# Reshaping a minibinder against a DUF1036 domain

A glutamate stood out on one strand of the target, a DUF1036 domain-containing protein from Anaerobiospirillum, where both a loop and a strand of the 66-residue starting binder met it. All structures and binding effects described here were computed, and none was measured.

Target sequence: MSKKSITAALALGVASLSFNAQALVLDCKNVAQVPIAVAVSYLDYDGKTWLVEGWYNFEPGEHAKIDLDSTNNIFYIYGEFQEGSEVSGGNGSLNLPIYYRTFKYVQGQNALQADKNVNFVRGVASNGVAEIAFGPLQSEAPQPPQGQPAPQAPRQ

Starting binder: MSDSLFSDLDDDDSYLSSEEIIARIEEIKRTAKIIKEDGDLTYYLDKDKNKYLANKNGSVMYEGKA

This is the structural model for those sequences.
């Protein structure tokens, strides 16, 4: 039945692209000078399943889009900069387990012991797009008692 | 769009540099009205009805028009 597979592959290639018209896009830029790892939670296309996944990594200055398979404008986001600072939620935020490895799980159904429980920020996209700048970090403030070598960061 | 954290002109690919985005964020914090605070989160509304959410470490999300 080679013919129906070929036809499906061609049509599928085009049709598969057409149906994320309302896909949730997180348009992100890391404006800090330290890498950040980002975890997200979003409502799957089934309209019932909240997924949680990590990690999306952004180097300093990196601008990239995360395409999520969701038609819902509500999402949750957590970020952890390499130096330990967090992009985390406030009071009443969604507290979820994360793992220091690649992970993806259904909210409420993970059996693994969390490496950390963190507060995700509740985000709201506009027409399926959220623009998010990470940082800058306050470590760019004047240094504490300095007597000595400032860290040298290679710039550009 | 003209209603954007990353580009005020919103043409094609004229995204702001990191330094320009930082400056825009500081301008938003200086001029927009705080409409809600929730722990380490602060919600802003600017004069053009754009909504922003800021985390205590400076990270900012554009939430669209009110």
């Amino acid at each position: 039945m080679s013919k129906k597979s070929i036809t499906a592959a061609l049509a599928l290639g085009v049709a598969s692209l057409s149906f994320n018209a309302q896909a949730l896009v997180l348009d992100c830029k890391n404006v800090a000078q330290v890498p950040i790892a980002v975890a997200v939670s979003y409502l799957d296309y089934d309209g019932k399943t909240w997924l949680v996944e990590g990690w999306y990594n952004f180097e300093p200055g990196e601008h990239a889009k995360i395409d999520l398979d969701s038609t819902n404008n509500i999402f949750y986001i957590y970020g952890e900069f390499q130096e330990g600072s967090e992009v985390s939620g406030g009071n009443g935020s969604l507290n979820l387990p994360i793992y220091y490895r690649t992970f993806k799980y259904v909210q409420g159904q993970n059996a693994l012991q969390a490496d950390k429980n963190v507060n995700f920020v509740r985000g709201v996209a506009s027409n399926g797009v959220a623009e998010i700048a990470f940082g800058p970090l306050q470590s760019e403030a004047p240094q504490p008692p300095q007597g000595q070598p400032a860290p040298q960061a290679p710039r550009q | 769009m003209s209603d954007s954290l990353f580009s005020d002109l919103d043409d094609d690919d004229s995204y702001l540099s990191s330094e320009e985005i930082i400056a825009r964020i500081e301008e938003i914090k200086r001029t927009a009205k705080i409409i809600k605070e929730d722990g380490d989160l602060t919600y802003y509304l600017d004069k053009d009805k754009n909504k922003y959410l800021a985390n205590k470490n400076g990270s900012v999300m554009y939430e669209g028009k009110a």

That glutamate was Glu131. The binder's N-terminal loop lay against it, its fourth strand paired with the target's Glu131 and Ala133, and its first helix covered the target's Val31. Each mutant was made from the best design so far, called the reference.

## 1. Positions 4 and 25

Together, p.Ser4Glu and p.Ile25Thr were predicted to be severely damaging. Binder Ser4 had hydrogen-bonded to target Glu131, while helical Ile25 only grazed target Ala133. No reliable binding mode emerged, perhaps because the new carboxylate repelled Glu131.

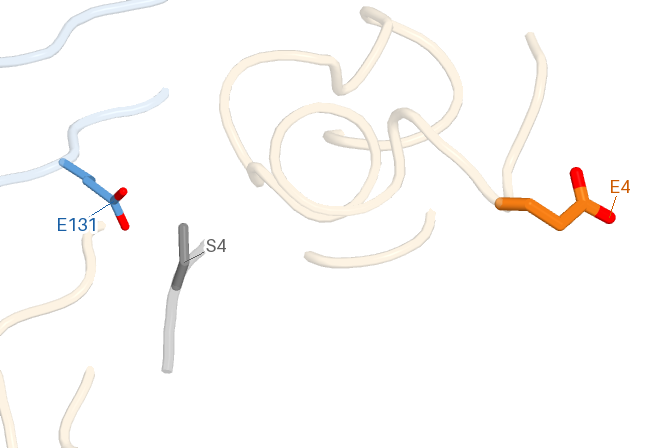
The p.Ser4Glu swap near target Glu131, laid onto the earlier pose, with the old side chain gray, the new one orange and target residues blue. Throughout, dashed lines are the polar contacts of just the one model drawn; the discussion ignores those that don't recur across predictions.

## 2. Positions 6 and 53

The pair p.Phe6Leu and p.Leu53Asn was predicted to be advantageous and became the reference. The binder's loop residue Phe6 had spread across target Asp27, Lys29, His63 and Glu131 through Ala133. Leu6 rested on Asp27, Cys28 and Glu131, adding a backbone hydrogen bond to the last, so a smaller side chain may have let the loop settle. On the binder's third strand, Asn53 gave up leucine's marginal contact. Neither swap was tested alone.

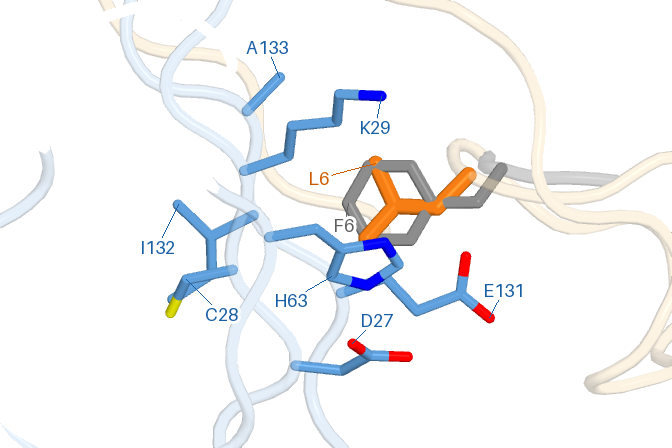
The p.Phe6Leu swap among target residues including Asp27, Cys28, His63 and Glu131.

## 3. Positions 56 and 62

Combining p.Lys56Ile with p.Tyr62Phe was predicted to be very damaging. Binder Lys56, in a loop, had brushed target Gln138, and Tyr62 had paired with and leaned on target Glu131. Phenylalanine can make the same backbone bond, so the old contacts did not explain why the mutant lacked a credible pose.

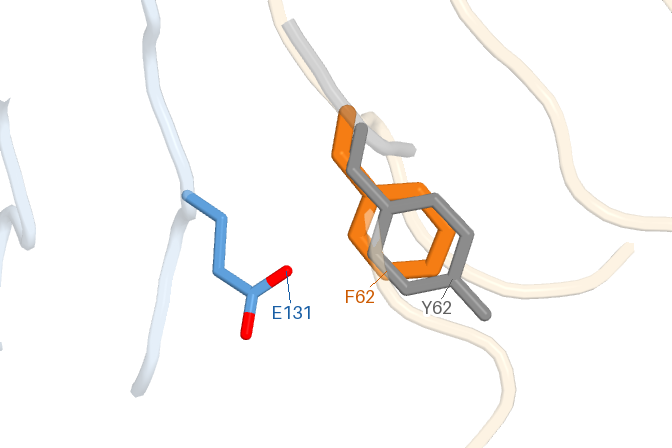
The p.Tyr62Phe swap beside target Glu131.

## 4. Positions 16 and 18

Heavy damage was predicted for p.Leu16Glu with p.Ser18Pro. The binder's Leu16 had made a backbone hydrogen bond to target Lys29, and Ser18 had touched target Val31. The mutant could not be placed with confidence; proline may have constrained the start of the helix.

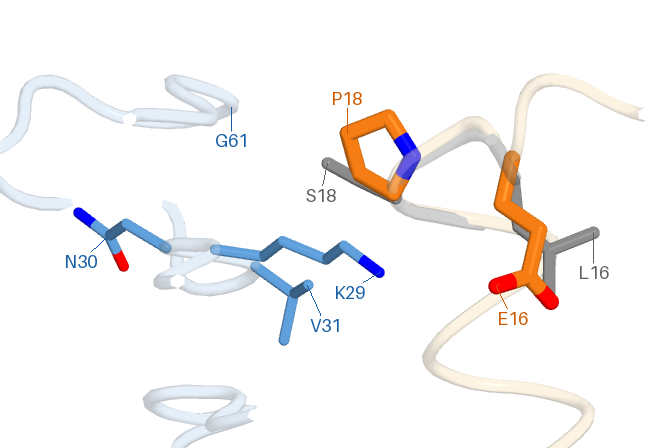
The p.Ser18Pro and p.Leu16Glu swaps near target Lys29, Asn30 and Val31.

## 5. Positions 10 and 38

A mutant carrying p.Asp10Tyr and p.Asp38Gln was predicted to be strongly damaging. Binder loop position 10 had no lasting target contact either way. On the first strand, Asp38 had lain against target Gly90 and Asn91, hydrogen-bonding to the latter's backbone. Gln38 kept only the Asn91 packing, suggesting that the short carboxylate fitted this loop better.

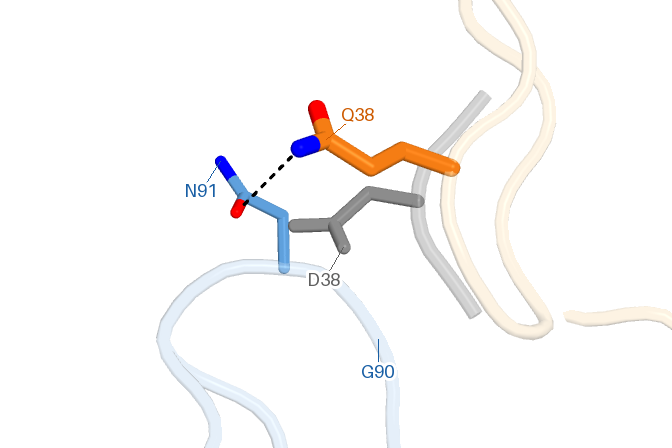
The p.Asp38Gln swap beside target Gly90 and Asn91.

## 6. Positions 6 and 41

The swaps p.Leu6Gln and p.Leu41Ile were jointly predicted to be highly damaging. Binder Leu6 had sat on target Asp27, Cys28 and Glu131, and second-strand Leu41 on target Gly90 and Val121. No dependable pose remained, possibly because position 6 needed a nonpolar side chain.

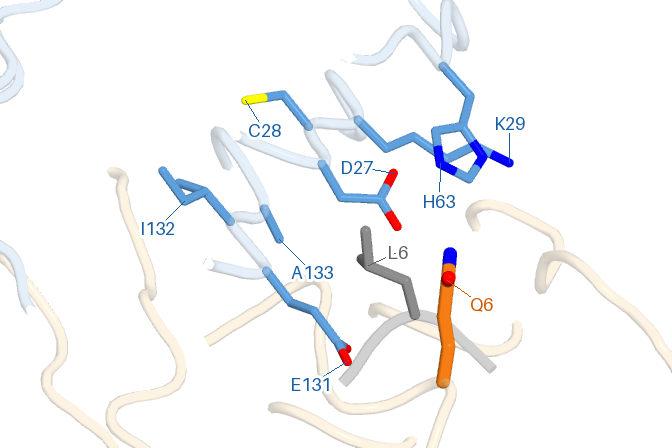
The p.Leu6Gln swap laid onto the earlier pose, near target Asp27, Cys28 and Glu131.

## 7. Positions 18 and 22

In the binder's helix, p.Ser18Leu with p.Ile22Leu was predicted to be damaging. Leu18 added target Lys29 to serine's Val31 contact, and Leu22 still covered target Val31 and Pro136. However, binder Leu16 lost its bond to Lys29 and Ile21 left Val31, as though the added bulk had displaced its neighbours.

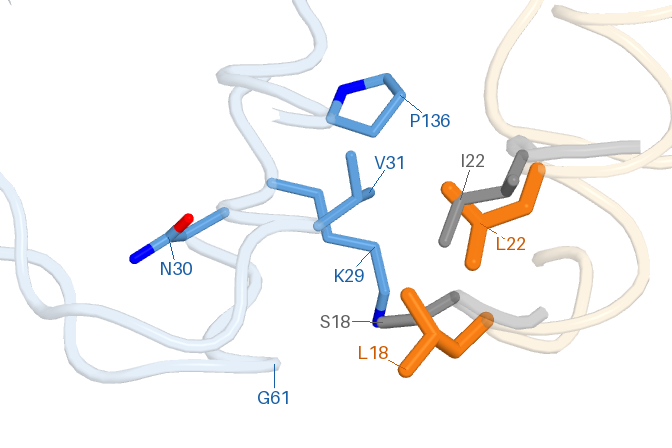
The p.Ser18Leu and p.Ile22Leu swaps near target Lys29, Val31 and Pro136.

## 8. Position 26

On its own, p.Glu26Arg was predicted to be damaging. The binder's helical Glu26 had no persistent partner, and arginine merely skimmed target Glu140. Binder Ile22 lost its packing on target Pro136, and Tyr62 its packing on Glu131, hinting at an indirect cost.

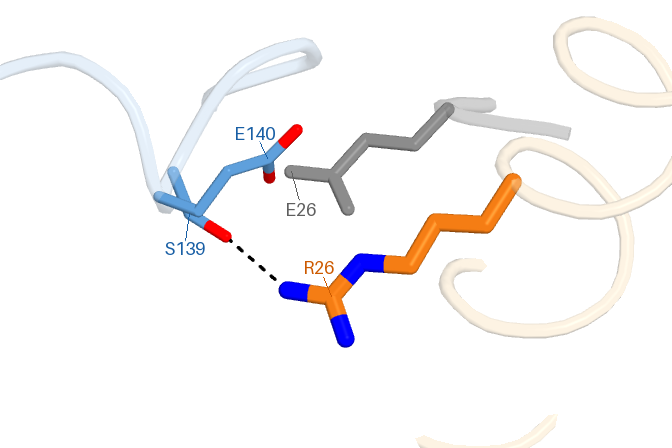
The p.Glu26Arg swap near target Ser139 and Glu140.

## 9. Positions 5 and 6

Introducing p.Leu5Tyr and p.Leu6Ile was predicted to be severely damaging. Both binder leucines had packed against target Glu131 and made backbone hydrogen bonds to it. Neither replacement held a contact, the pose shifted, and binder Ser4 also released Glu131. The loop probably accommodated the ring or the beta branch poorly.

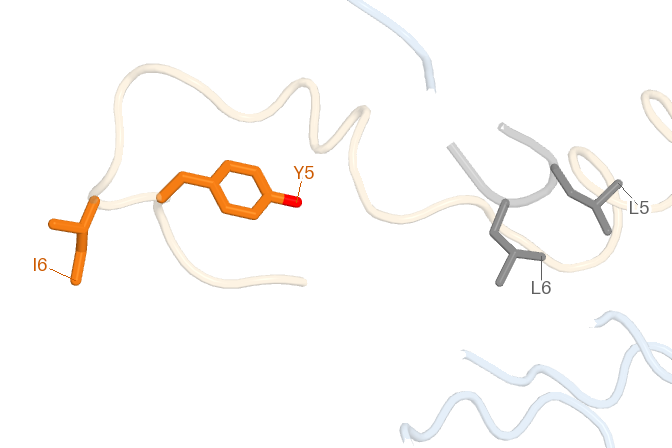
The p.Leu6Ile and p.Leu5Tyr swaps, with the old binder laid onto the new pose and no target residue close enough to draw.

## 10. Positions 41 and 55

The combination of p.Leu41Asn and p.Asn55His was predicted to be advantageous, giving a new reference. Binder Asn41 stayed on target Gly90 but traded leucine's Val121 contact for a hydrogen bond to the Ser88 backbone. Third-strand His55 kept asparagine's bond to that same backbone, and binder Tyr43 gained one to target Asn91. The exposed main chain of this glycine-rich loop seemed to suit polar partners, though the credit could not be divided.

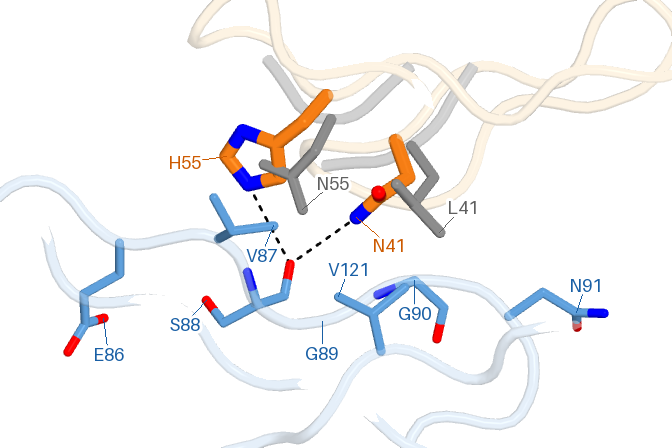
The p.Leu41Asn and p.Asn55His swaps near target Ser88, Gly90, Asn91 and Val121.

## 11. Positions 15 and 16

Paired, p.Tyr15Glu and p.Leu16Asp were predicted to be tolerated, with little change, and were not kept. Binder Glu15 lost tyrosine's packing on target His63, while Asp16 preserved the bond to target Lys29, presumably because it used the binder's backbone.

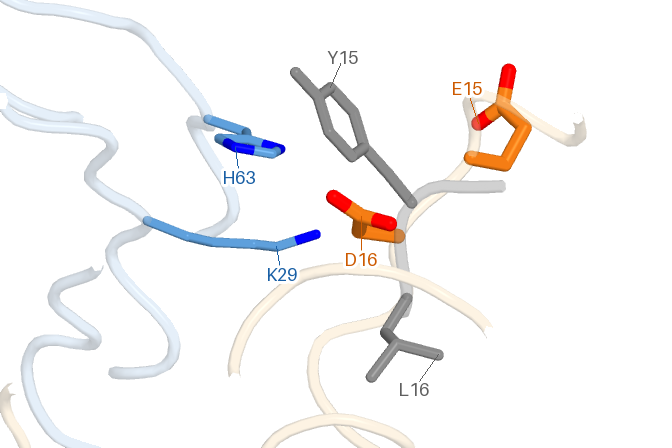
The p.Tyr15Glu and p.Leu16Asp swaps near target Lys29 and His63, with the old binder laid onto the new pose.

## 12. Position 26

Repeated on the newer reference, p.Glu26Arg was predicted to be tolerated, bringing no clear gain, and was set aside. Neither side chain engaged the target steadily, so the earlier penalty apparently depended on the background.

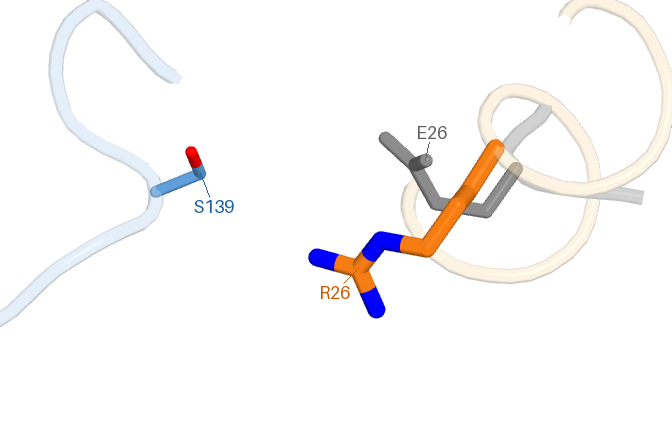
The p.Glu26Arg swap near target Ser139.

## 13. Position 59

The single swap p.Ser59Ala was predicted to be damaging. On the binder's fourth strand, Ser59 had packed against target Val87 and Phe134 and bonded to the Gly135 backbone through both hydroxyl and main chain. Alanine kept only Val87, and binder Asn41 and Tyr43 lost their bonds to the glycine-rich loop. The hydroxyl probably helped seat the sheet.

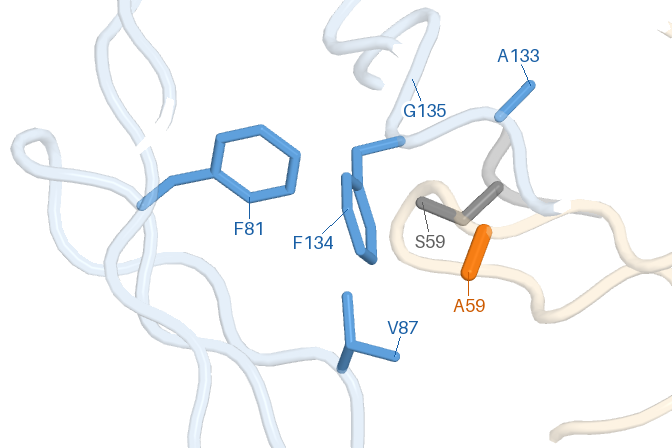
The p.Ser59Ala swap among target residues including Val87, Phe134 and Gly135.

## 14. Position 55

A damaging effect was predicted for p.His55Leu. Binder Leu55 reached target Val121 but could not replace histidine's hydrogen bond to the Ser88 backbone, and binder Asn41 lost its Ser88 bond too. Polar recognition appeared to outweigh hydrophobic packing here.

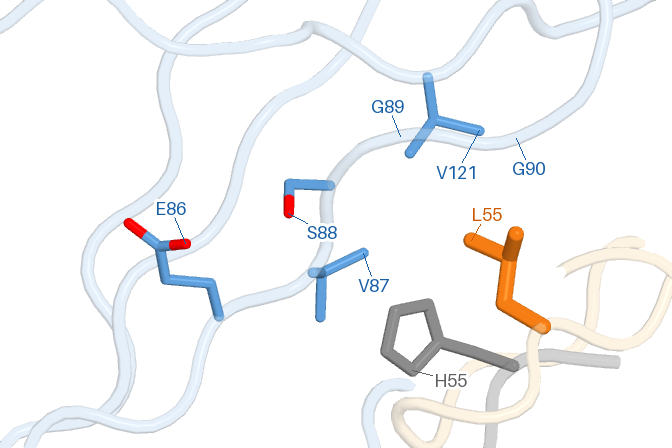
The p.His55Leu swap near target Val87, Ser88 and Val121.

## 15. Position 7

In the binder's N-terminal loop, p.Ser7Lys was predicted to be advantageous and was carried forward. Serine had grazed target Glu131, and lysine lightly touched both Glu131 and Asp27. Binder Tyr15 gained a hydrogen bond to Asp27, and Leu5 packed on target Ile132. A positive charge near these acids plausibly helped, even without a salt bridge.

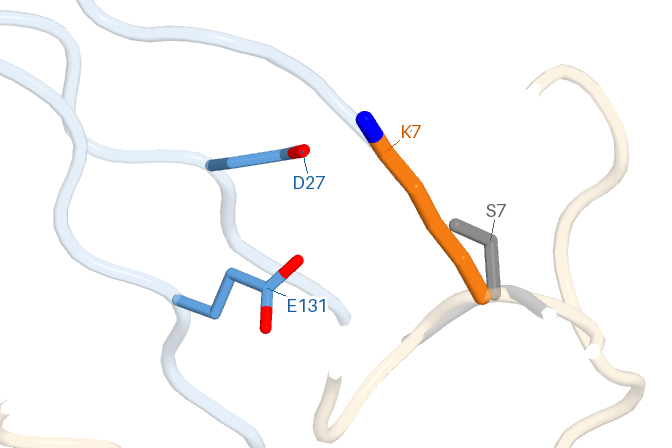
The p.Ser7Lys swap near target Asp27 and Glu131.

## 16. Positions 7 and 16

The reversion p.Lys7Ser, together with p.Leu16Glu, was predicted to be strongly damaging. Binder Glu16 kept the backbone bond to target Lys29, but Ser7 held no contact, and Leu5 came away from target Glu131 and Ile132. Losing lysine likely contributed, although glutamate may have added to the cost.

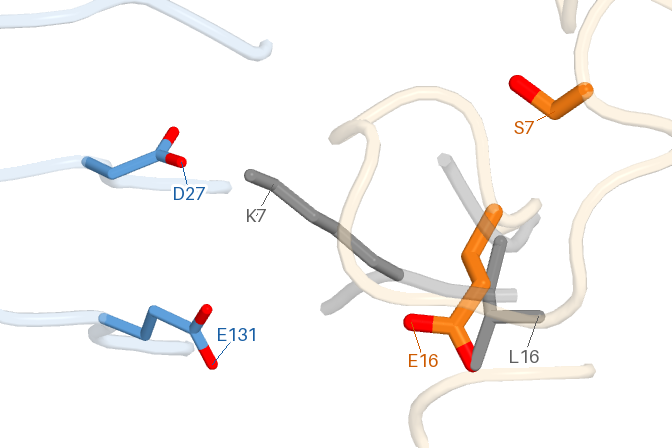
The p.Leu16Glu and p.Lys7Ser swaps, with target Asp27 and Glu131 drawn.

## 17. Positions 7 and 64

With p.Lys7Arg and p.Gly64Ser, the prediction was again a damaging one. Binder Arg7 turned lysine's light touch on target Asp27 into a salt bridge but also approached the like-charged target Lys65, which may have offset it. Fourth-strand Ser64 lost glycine's faint contact with target Ser126 and could equally have been responsible.

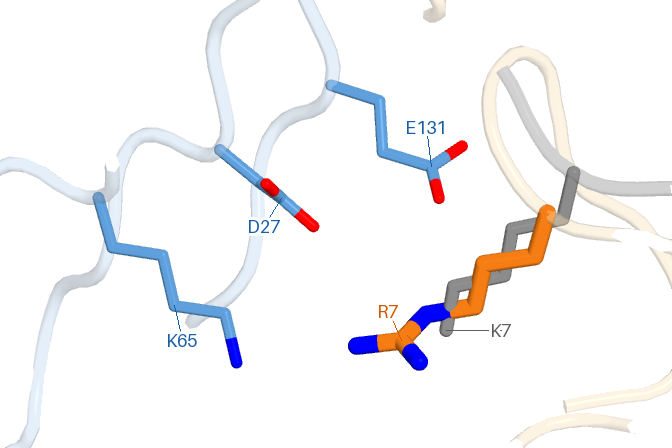
The p.Lys7Arg swap near target Asp27, Lys65 and Glu131.

## 18. Positions 6 and 41

Restoring starting residues through p.Leu6Phe and p.Asn41Leu was predicted to be very damaging. Binder Phe6 regained its broad footprint, including target Lys29, His63 and Ala133, but Tyr15 lost target Asp27 and Leu5 lost Ile132. Leu41 stayed on target Gly90 without the Ser88 hydrogen bond. The ring may have crowded its loop neighbours, though the two effects were not separated.

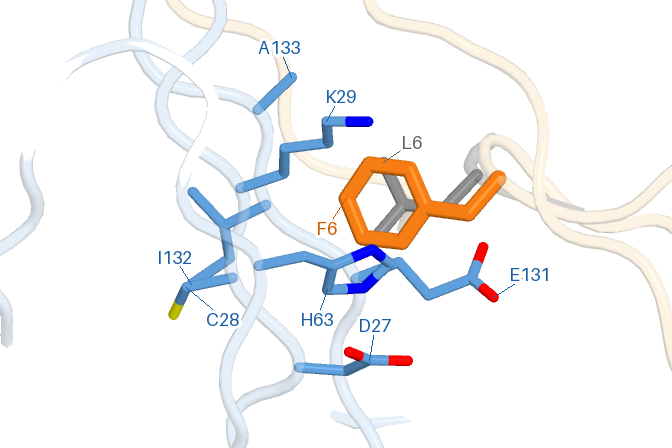
The p.Leu6Phe swap among target residues including Asp27, Lys29, His63 and Glu131.

## What this target wants

The best design was mutant 15, carrying p.Phe6Leu, p.Ser7Lys, p.Leu41Asn, p.Leu53Asn and p.Asn55His. It had a confidently modelled interface and was predicted to bind far better than the start.

Final binder: MSDSLLKDLDDDDSYLSSEEIIARIEEIKRTAKIIKEDGDNTYYLDKDKNKYNAHKNGSVMYEGKA

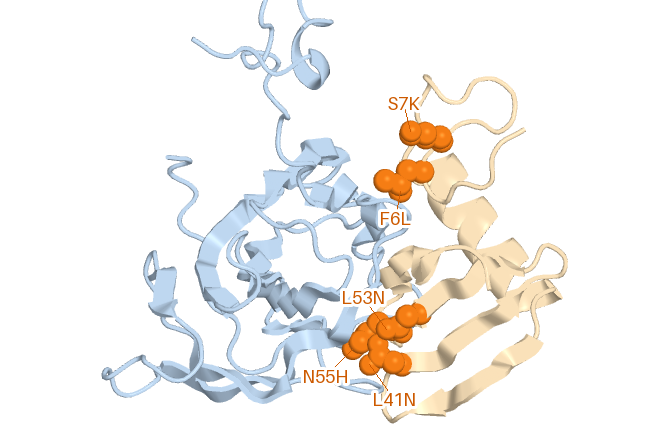
The final complex, with the target pale blue, the binder pale orange and side chains that differ from the start as orange spheres.

The predictions favored a binder strand paired along target Glu131 to Gly135, with serine's hydroxyl at binder position 59 and hydrophobic Met61 against target Phe75, Ile77, Val121 and Ile132. Around target Asp27 and Glu131, they favored binder Ser4, leucines at 5 and 6, and lysine at 7. The target's Ser88 to Asn91 loop was best met by hydrogen-bonding binder side chains: Asp38, Asn41, Tyr43 and His55. Over target Val31, the helix fared best with small Ser18 and nonpolar Ile21 and Ile22.

The clearest things to avoid in the binder were alanine at 59 and leucine at 55. Paired swaps also argued, less directly, against an acid at 4, aromatics at 5 or 6, glutamine or isoleucine at 6, proline or bulk at 18, and a hydrophobic residue at 41.